Designing a minibinder against orotidine 5'-phosphate decarboxylase

The target, orotidine 5'-phosphate decarboxylase from Geobacter metallireducens: MTRDQAREKVIFALDTGEFAHVQYWAETLSDKVGMYKIGKQLFTACGPAAVRMIQKFGGEVFLDLKFHDIPNTVAMASVEAARMGVKLFNLHALGGYEMMAKTVEALDKEFKGGDRAKVLAVTILTSSTEETLKDLGIEHTVPDMVVRLATLARKAGIDGVVASPREIPLIREACGSDFLIVTPGVRPSFAALNDQKRVMTPAEAVKAGSDYLVIGRPIGDAPDPAAAAELILGEIVAG

The starting design, a 75-residue minibinder: SSSSSLSAKERAELRRELAELEFFLSQFERYQARMEAAEDSGEDLSARSRRMMESLARVMAKLRAKIAQIREQLA

Here is the predicted structure of the unmutated complex.
Amino acid sequence: MTRDQAREKVIFALDTGEFAHVQYWAETLSDKVGMYKIGKQLFTACGPAAVRMIQKFGGEVFLDLKFHDIPNTVAMASVEAARMGVKLFNLHALGGYEMMAKTVEALDKEFKGGDRAKVLAVTILTSSTEETLKDLGIEHTVPDMVVRLATLARKAGIDGVVASPREIPLIREACGSDFLIVTPGVRPSFAALNDQKRVMTPAEAVKAGSDYLVIGRPIGDAPDPAAAAELILGEIVAG
Amino acid sequence: SSSSSLSAKERAELRRELAELEFFLSQFERYQARMEAAEDSGEDLSARSRRMMESLARVMAKLRAKIAQIREQLA
Repeated sequence: MTRDQAREKVIFALDTGEFAHVQYWAETLSDKVGMYKIGKQLFTACGPAAVRMIQKFGGEVFLDLKFHDIPNTVAMASVEAARMGVKLFNLHALGGYEMMAKTVEALDKEFKGGDRAKVLAVTILTSSTEETLKDLGIEHTVPDMVVRLATLARKAGIDGVVASPREIPLIREACGSDFLIVTPGVRPSFAALNDQKRVMTPAEAVKAGSDYLVIGRPIGDAPDPAAAAELILGEIVAG
Repeated sequence: SSSSSLSAKERAELRRELAELEFFLSQFERYQARMEAAEDSGEDLSARSRRMMESLARVMAKLRAKIAQIREQLA
């Protein structure tokens, strides 16, 4: 793939509550990443202004608020997210079929031209364990629940899921090639931690079938973040 | 009226842009003042924070120029 195609797959995680930091990252990485993730911390601190700041530098936004509420509430919030011009946003699949289907219906009704924000489902949070599920009365394993929730999201018309690297093959098998996969938790070879835990690289995740990669500290904590981002693009291009 | 130079729709768009840029600038000025007060109290700023402040100063200069340009267009 080309460098521009690789760049479009990289989502930088804005792990800050400071509006001025949003400007700094948007400028510093403007030709190095395709999209920026705005989560609960930043959105609570700065609101839609953070989205507009990114857009002024030509960046796309993944609005990572994980909507979870009764169906009408999520549907209305989702229309507002799409009206901000974000490229991606997400909700919790645990909200159920009706919440997800009503959201898709509302988006399609509001944006009849078809060029709208894509909605992703979160399945099982990476912090969750088998014990977490058992405490909730869930008798399925984490992998079983990931597949179950992704399949339900696809049936409801959701555009894709957020999935960890190890979940990519499960999601592709259950949901096919036309379902978006957004993958956090990858680490480039230059940022490998010596903690004996094997973590998939950006290139490996793309090869496995991921459409977008969420990368935070390997870029944000690098001595030269723009150079670190460029190295990641080179690894993806090289395969 | 100035329909040959700016339509009512174009003026509204410029006013919305102006308000947004003025909001951005005010937020940056508040952050800059806070960081300067921290230095004045003897706090050492990290190298990253100093690079962020340098970047911010450059962006603020561009914002002030753009704001002035828009105000002139609306005059």

The site is mostly helical. On the target, F19, A20, M53 and F57 offer nonpolar surface, flanked by the basic R52 and K56, the acidic E18 and E27, and the rings of H21, Y24 and W25. The binder meets it with helix 1, whose interface runs from E20 to R34 at the start, and helix 2, from R48 to V59. Every structure and outcome here is a model's prediction, not an experimental result.

Step 1. In the presence of Q27→R/M52→Q, predicted binding appears diminished relative to the starting design, which remains the running best. Binder position 27 rests on target F19 as either residue. At binder position 52, methionine packs against target H21 and Y24, whereas glutamine keeps Y24 and hydrogen-bonds to H21. These modest changes do not clearly explain the decline.

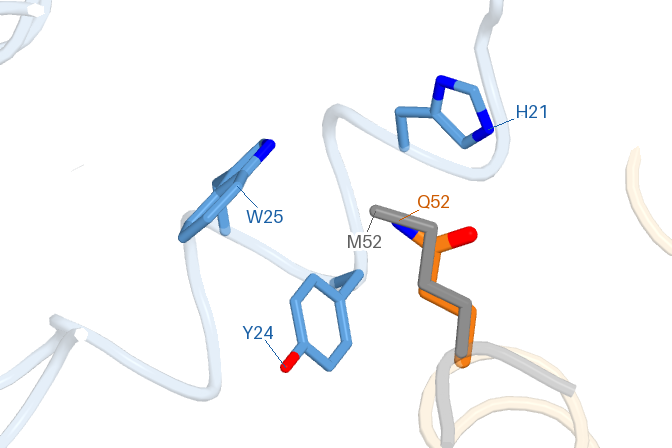
Binder M52→Q beside target H21, Y24 and W25, with the old side chain gray, the new one orange and target residues blue. In every panel, a dashed line is a polar contact in that particular model; the discussion ignores those that don't recur across predictions.

Step 2. Q27→R/F28→L renders the binder more potent in the model, and both mutations are carried forward. Binder R27 still leans on target F19. The smaller L28 keeps the phenylalanine's contacts with target F19, A20 and Q23 but gives up M53, while binder V59 gains target F57. Less bulk may let the helices settle differently, though neither mutation is tested alone.

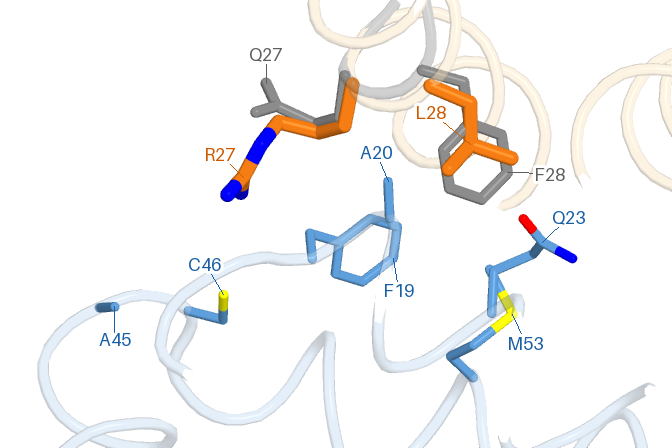
Binder Q27→R/F28→L with target F19, A20, Q23 and M53.

Step 3. With E20→D/M52→Q/L56→V, the binder is predicted to underperform the running best. The shorter D20 on helix 1 keeps its salt bridge to target R52 but loses the one to K56. On helix 2, Q52 retains target Y24 without H21, and position 56 only grazes the target as either residue. Contacts are lost with little in return, which may explain the drop.

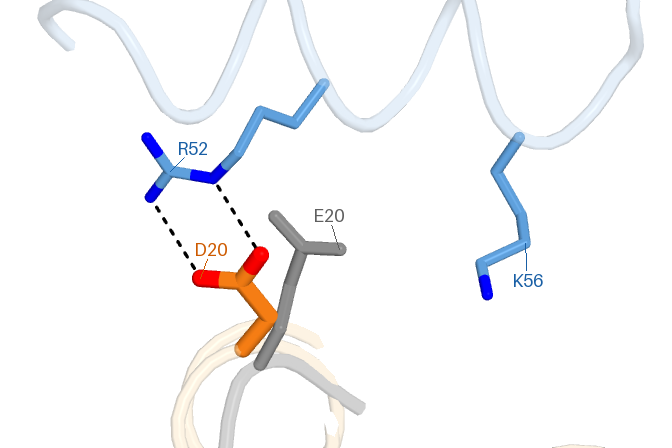
Binder E20→D with target R52 and K56.

Step 4. R34→K/S55→F: predicted binding deteriorates sharply versus the running best, and the model cannot place the binder with confidence. Beforehand, binder R34 pairs with target E18, and S55 hydrogen-bonds to target Q23 and E27 while lying against Y24. Phenylalanine cannot make those bonds and may crowd the spot; lysine keeps arginine's charge but has less reach.

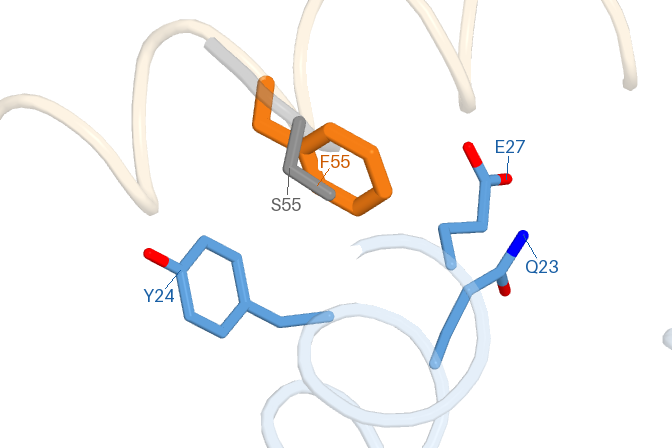
Binder S55→F with target Q23, Y24 and E27.

Step 5. In the presence of E20→L/M52→K/R58→K, predicted binding appears greatly diminished, and no reliable pose emerges. Leucine cannot replace binder E20's salt bridges to target R52 and K56. Lysine puts a charge where binder M52 covers target H21 and Y24, and shortens the side chain at 58 that pairs with target E27. Any of these could contribute.

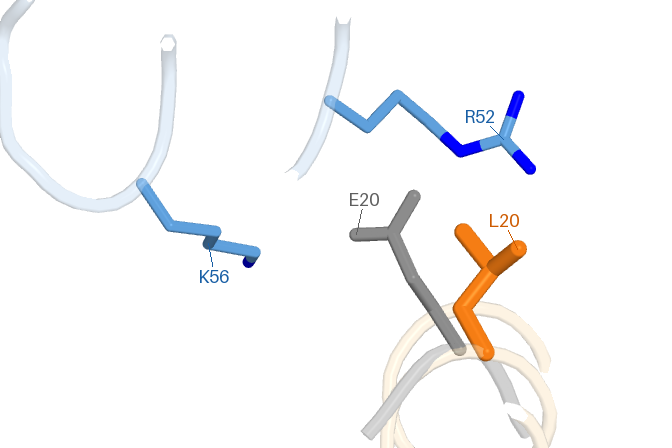
Binder E20→L with target R52 and K56, the variant laid onto the earlier design's pose.

Step 6. E20→Q/L21→A renders the binder far less potent in the prediction, leaving its placement uncertain. Glutamine has nearly the shape of binder E20 but lacks the charge that attracts target R52 and K56. Since binder L21 only brushes target K56, the missing charge is the likelier cause, although the leucine may also support the binder's fold.

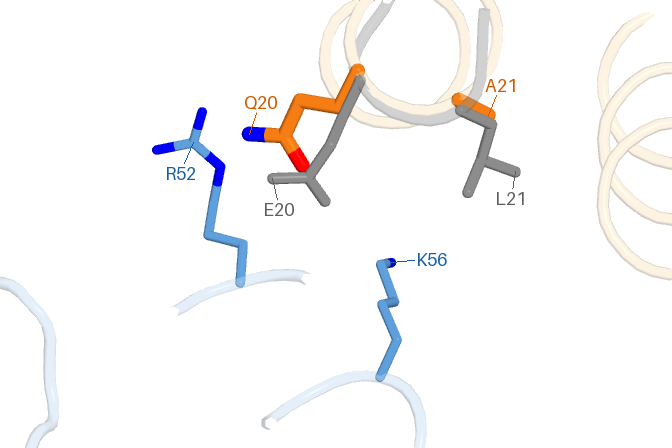
Binder E20→Q/L21→A with target R52 and K56, the variant overlaid on the earlier pose.

Step 7. Given L28→R/R48→P/M52→R, the binder is expected to fall far below the running best, and it finds no convincing pose. Arginines replace nonpolar side chains that cover target F19 and A20 (from binder position 28) and H21 and Y24 (from 52). Proline can disturb a helix, and it removes binder R48, which lies on target Y24 and W25 and hydrogen-bonds to the backbone of G220 and A222.

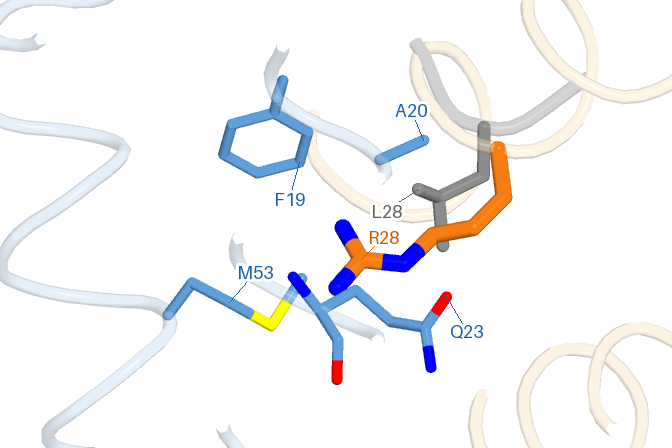
Binder L28→R with target F19, A20, Q23 and M53, the variant overlaid on the earlier pose.

Step 8. Y31→V/R48→T: modelled binding deteriorates greatly. Binder Y31 spans target E18, A20 and H21, but valine reaches only A20. T48 keeps none of the arginine's ring packing or backbone bonds. Binder R51 picks up target Y24, while binder E17 loses its salt bridge to target K56. Both short replacements probably leave too much surface uncovered.

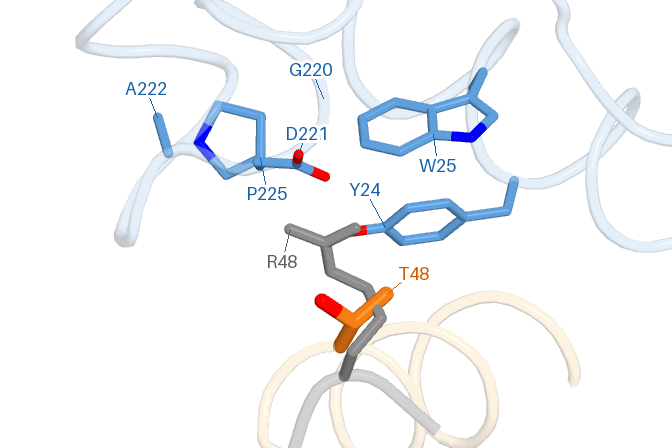
Binder R48→T with target Y24, W25, G220 and A222.

Step 9. In the presence of E20→F/L21→I/R58→E, predicted binding appears much weaker, and the binder adopts a different pose. F20 merely grazes target T2, and I21 and E58 make no lasting contact. The original pose would lose the salt bridges from binder position 20 and set E58 against target E27, like charge facing like, which plausibly explains the move.

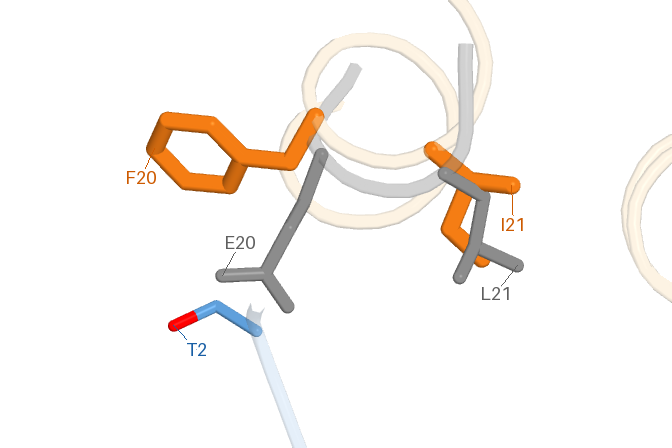
Binder E20→F/L21→I near target T2, with the old binder laid onto the new pose.

Step 10. F24→L/V59→M leaves the binder much less potent in the model, with no dependable pose. Binder F24 sits between target F19, M53 and the long side chains of R52 and K56, while V59 fits against target Q23, E27 and F57. Leucine may underfill the first space, and methionine may overfill the second.

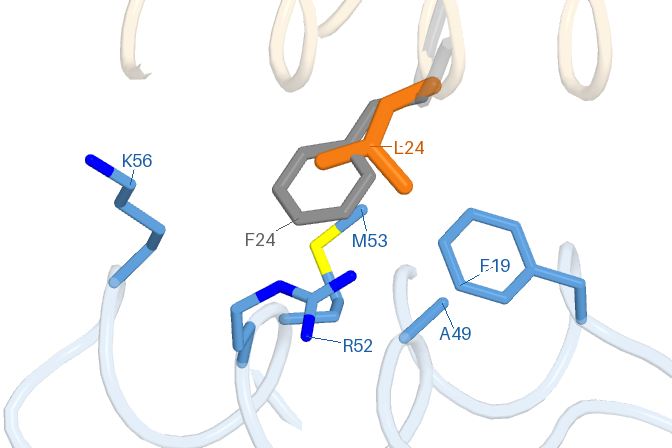
Binder F24→L with target F19, A49, R52, M53 and K56, the variant overlaid on the earlier pose.

Step 11. Carrying E17→R/F24→N/R51→I, the binder is predicted to trail the running best by a wide margin, and it docks differently. R17 reverses the charge that pairs with target K56. The small, polar N24 leaves the F19 and M53 patch and skims target R3 and V237. Binder position 51, formerly grazing target Y24 and P223, now rests on F190. The original site has probably lost both charge and shape complementarity.

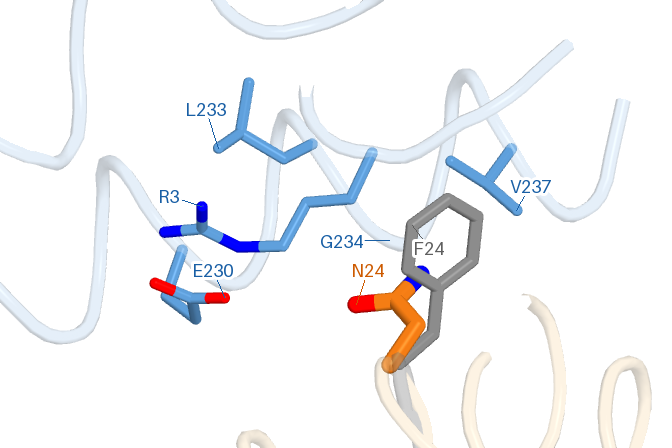
Binder F24→N near target R3 and V237, with the old binder laid onto the new pose.

Step 12. R34→A/R58→K: computed binding drops steeply. The binder's salt bridges to target E18 and E27 both disappear, even though K58 is still positive, so arginine's reach and broad charged tip may matter. The losses spread: binder E20 lets go of target K56, and binder R48 comes off target Y24.

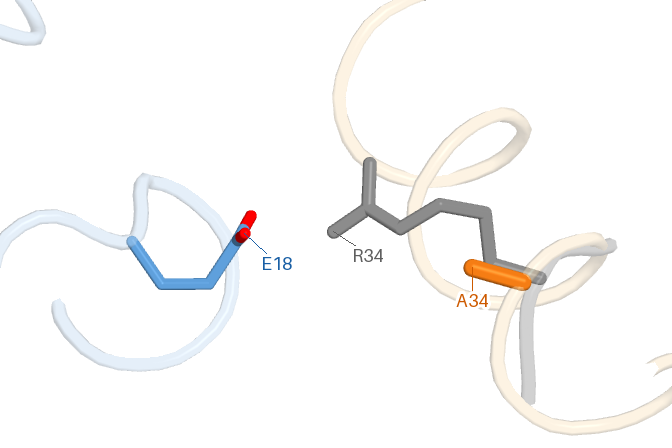
Binder R34→A with target E18.

Step 13. In the presence of F24→V/R58→Y, predicted binding appears diminished, and the pose changes. Binder V24 packs on target R3 and V237, away from the patch that phenylalanine fills. Y58 makes no stable contact in place of the salt bridge to target E27. Either loss could loosen the original pose.

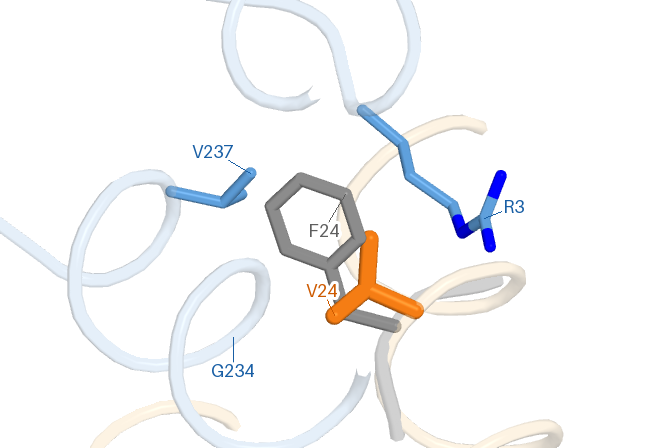
Binder F24→V near target R3, G234 and V237, with the old binder laid onto the new pose.

Step 14. E20→T/R58→I renders the binder far less potent in the prediction and repositions it. T20 lies against target T2, and I58 has no consistent partner. Neither is charged, so the salt bridges to target R52, K56 and E27 are gone. Those pairs likely help hold both helices in register.

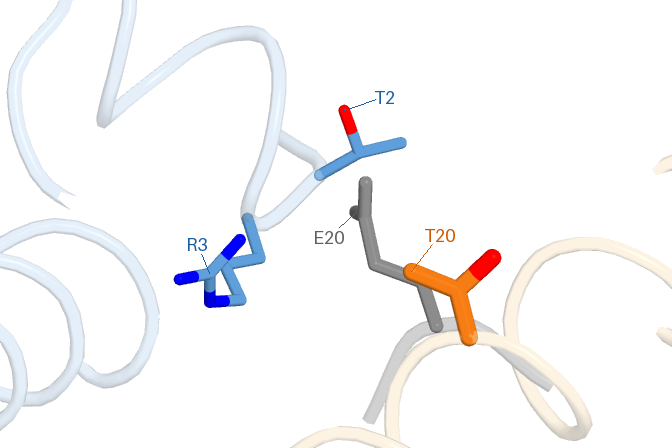
Binder E20→T near target T2 and R3, with the old binder laid onto the new pose.

Step 15. With E20→I/L28→H/Y31→W, the binder is expected to do much worse than the running best, and its pose is unresolved. Isoleucine removes the acid facing target R52 and K56, histidine brings polarity against target F19 and A20, and tryptophan enlarges the ring beside target E18 and H21. Their effects cannot be separated.

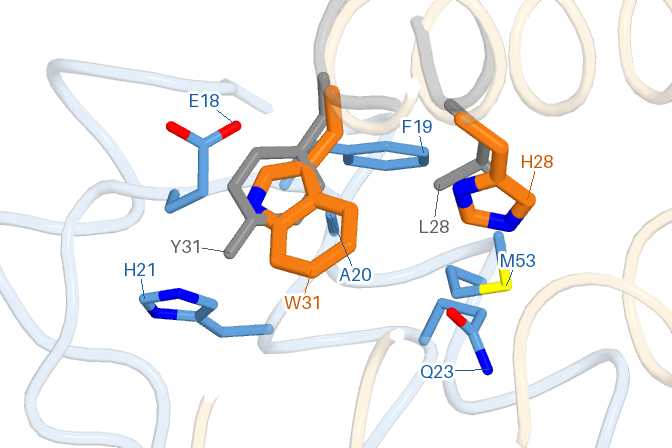
Binder L28→H/Y31→W with target E18, F19, A20, H21, Q23 and M53, the variant overlaid on the earlier pose.

Step 16. E20→D/M52→Q/L63→F: predicted binding improves over the running best, and all three mutations are carried forward. As in step 3, binder D20 pairs only with target R52, and Q52 packs on target Y24. Binder L63 has no regular contact, but F63 reaches target M53 and K56. That added packing is the likeliest source of the gain, although step 3 also differs at position 56.

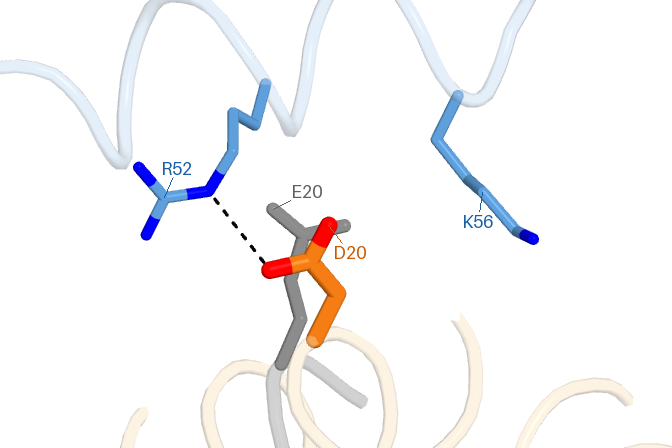
Binder E20→D with target R52 and K56.

Step 17. In the presence of S7→T/L56→V/V59→A, predicted binding appears essentially unaffected, so the running best stands. Binder position 7 is in a loop with no steady target contact, and 56 stays marginal. A59 keeps target Q23 but loses E27 and F57, and binder F63 slips off target K56. A new hydrogen bond from binder Q52 to target H21 may offset these losses.

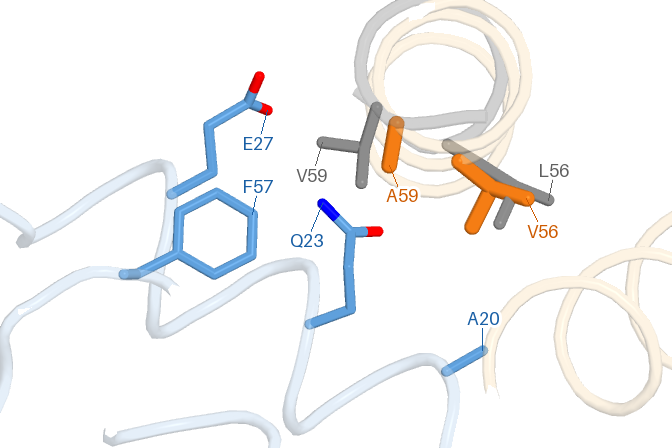
Binder L56→V/V59→A with target A20, Q23, E27 and F57.

Step 18. F24→L/R34→A/L56→V renders the binder far less potent in the model. Binder L24 keeps target F19, M53 and K56 but misses R52, A34 loses the salt bridge to target E18, and V56 remains peripheral. Binder D20 replaces E17 as the partner of target K56, and L28 gains target M53. Since V56 is tolerated in step 17, positions 24 and 34 are the stronger suspects.

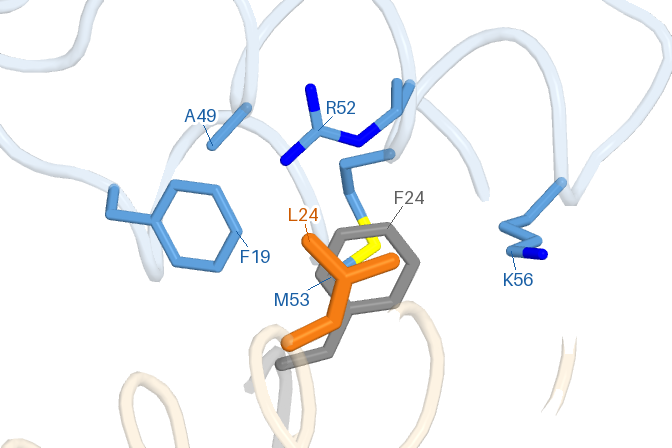
Binder F24→L with target F19, A49, R52, M53 and K56.

The overall best is the step 16 design, carrying E20→D/Q27→R/F28→L/M52→Q/L63→F. It is predicted to bind far better than the start, with a confidently modelled interface.

Its sequence: SSSSSLSAKERAELRRELADLEFFLSRLERYQARMEAAEDSGEDLSARSRRQMESLARVMAKFRAKIAQIREQLA

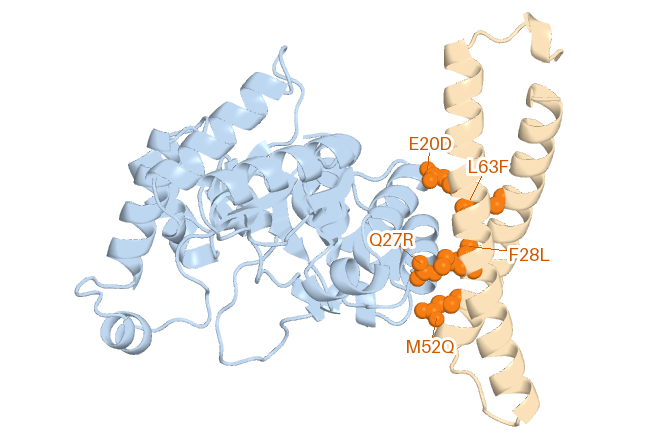
The final complex, with the target pale blue, the binder pale orange and side chains that differ from the start as orange spheres.

What does this target want? The predictions favor a nonpolar center: binder F24 against target F19 and M53, a leucine at 28 over target F19 and A20, and a phenylalanine at 63 reaching target M53 and K56. Binder Y31 extends the cover to target E18, and a small nonpolar residue suits position 59.

Around that center, they favor matched charges: acids at binder positions 17 and 20 for target K56 and R52, and arginines at 34 and 58 for target E18 and E27. Binder R48 joins target W25 to the G220 backbone, and the small S55 hydrogen-bonds to target Q23 and E27. Binder positions 7, 27, 52 and 56 allow some variation.

The predictions disfavor neutralizing binder position 20, shrinking F24, replacing R34, R48 or R58 (even with lysine at 34 or 58), adding bulk at 55, and putting polar side chains at 28 or positive ones at 52. Because every step combines mutations, each of these preferences remains an inference.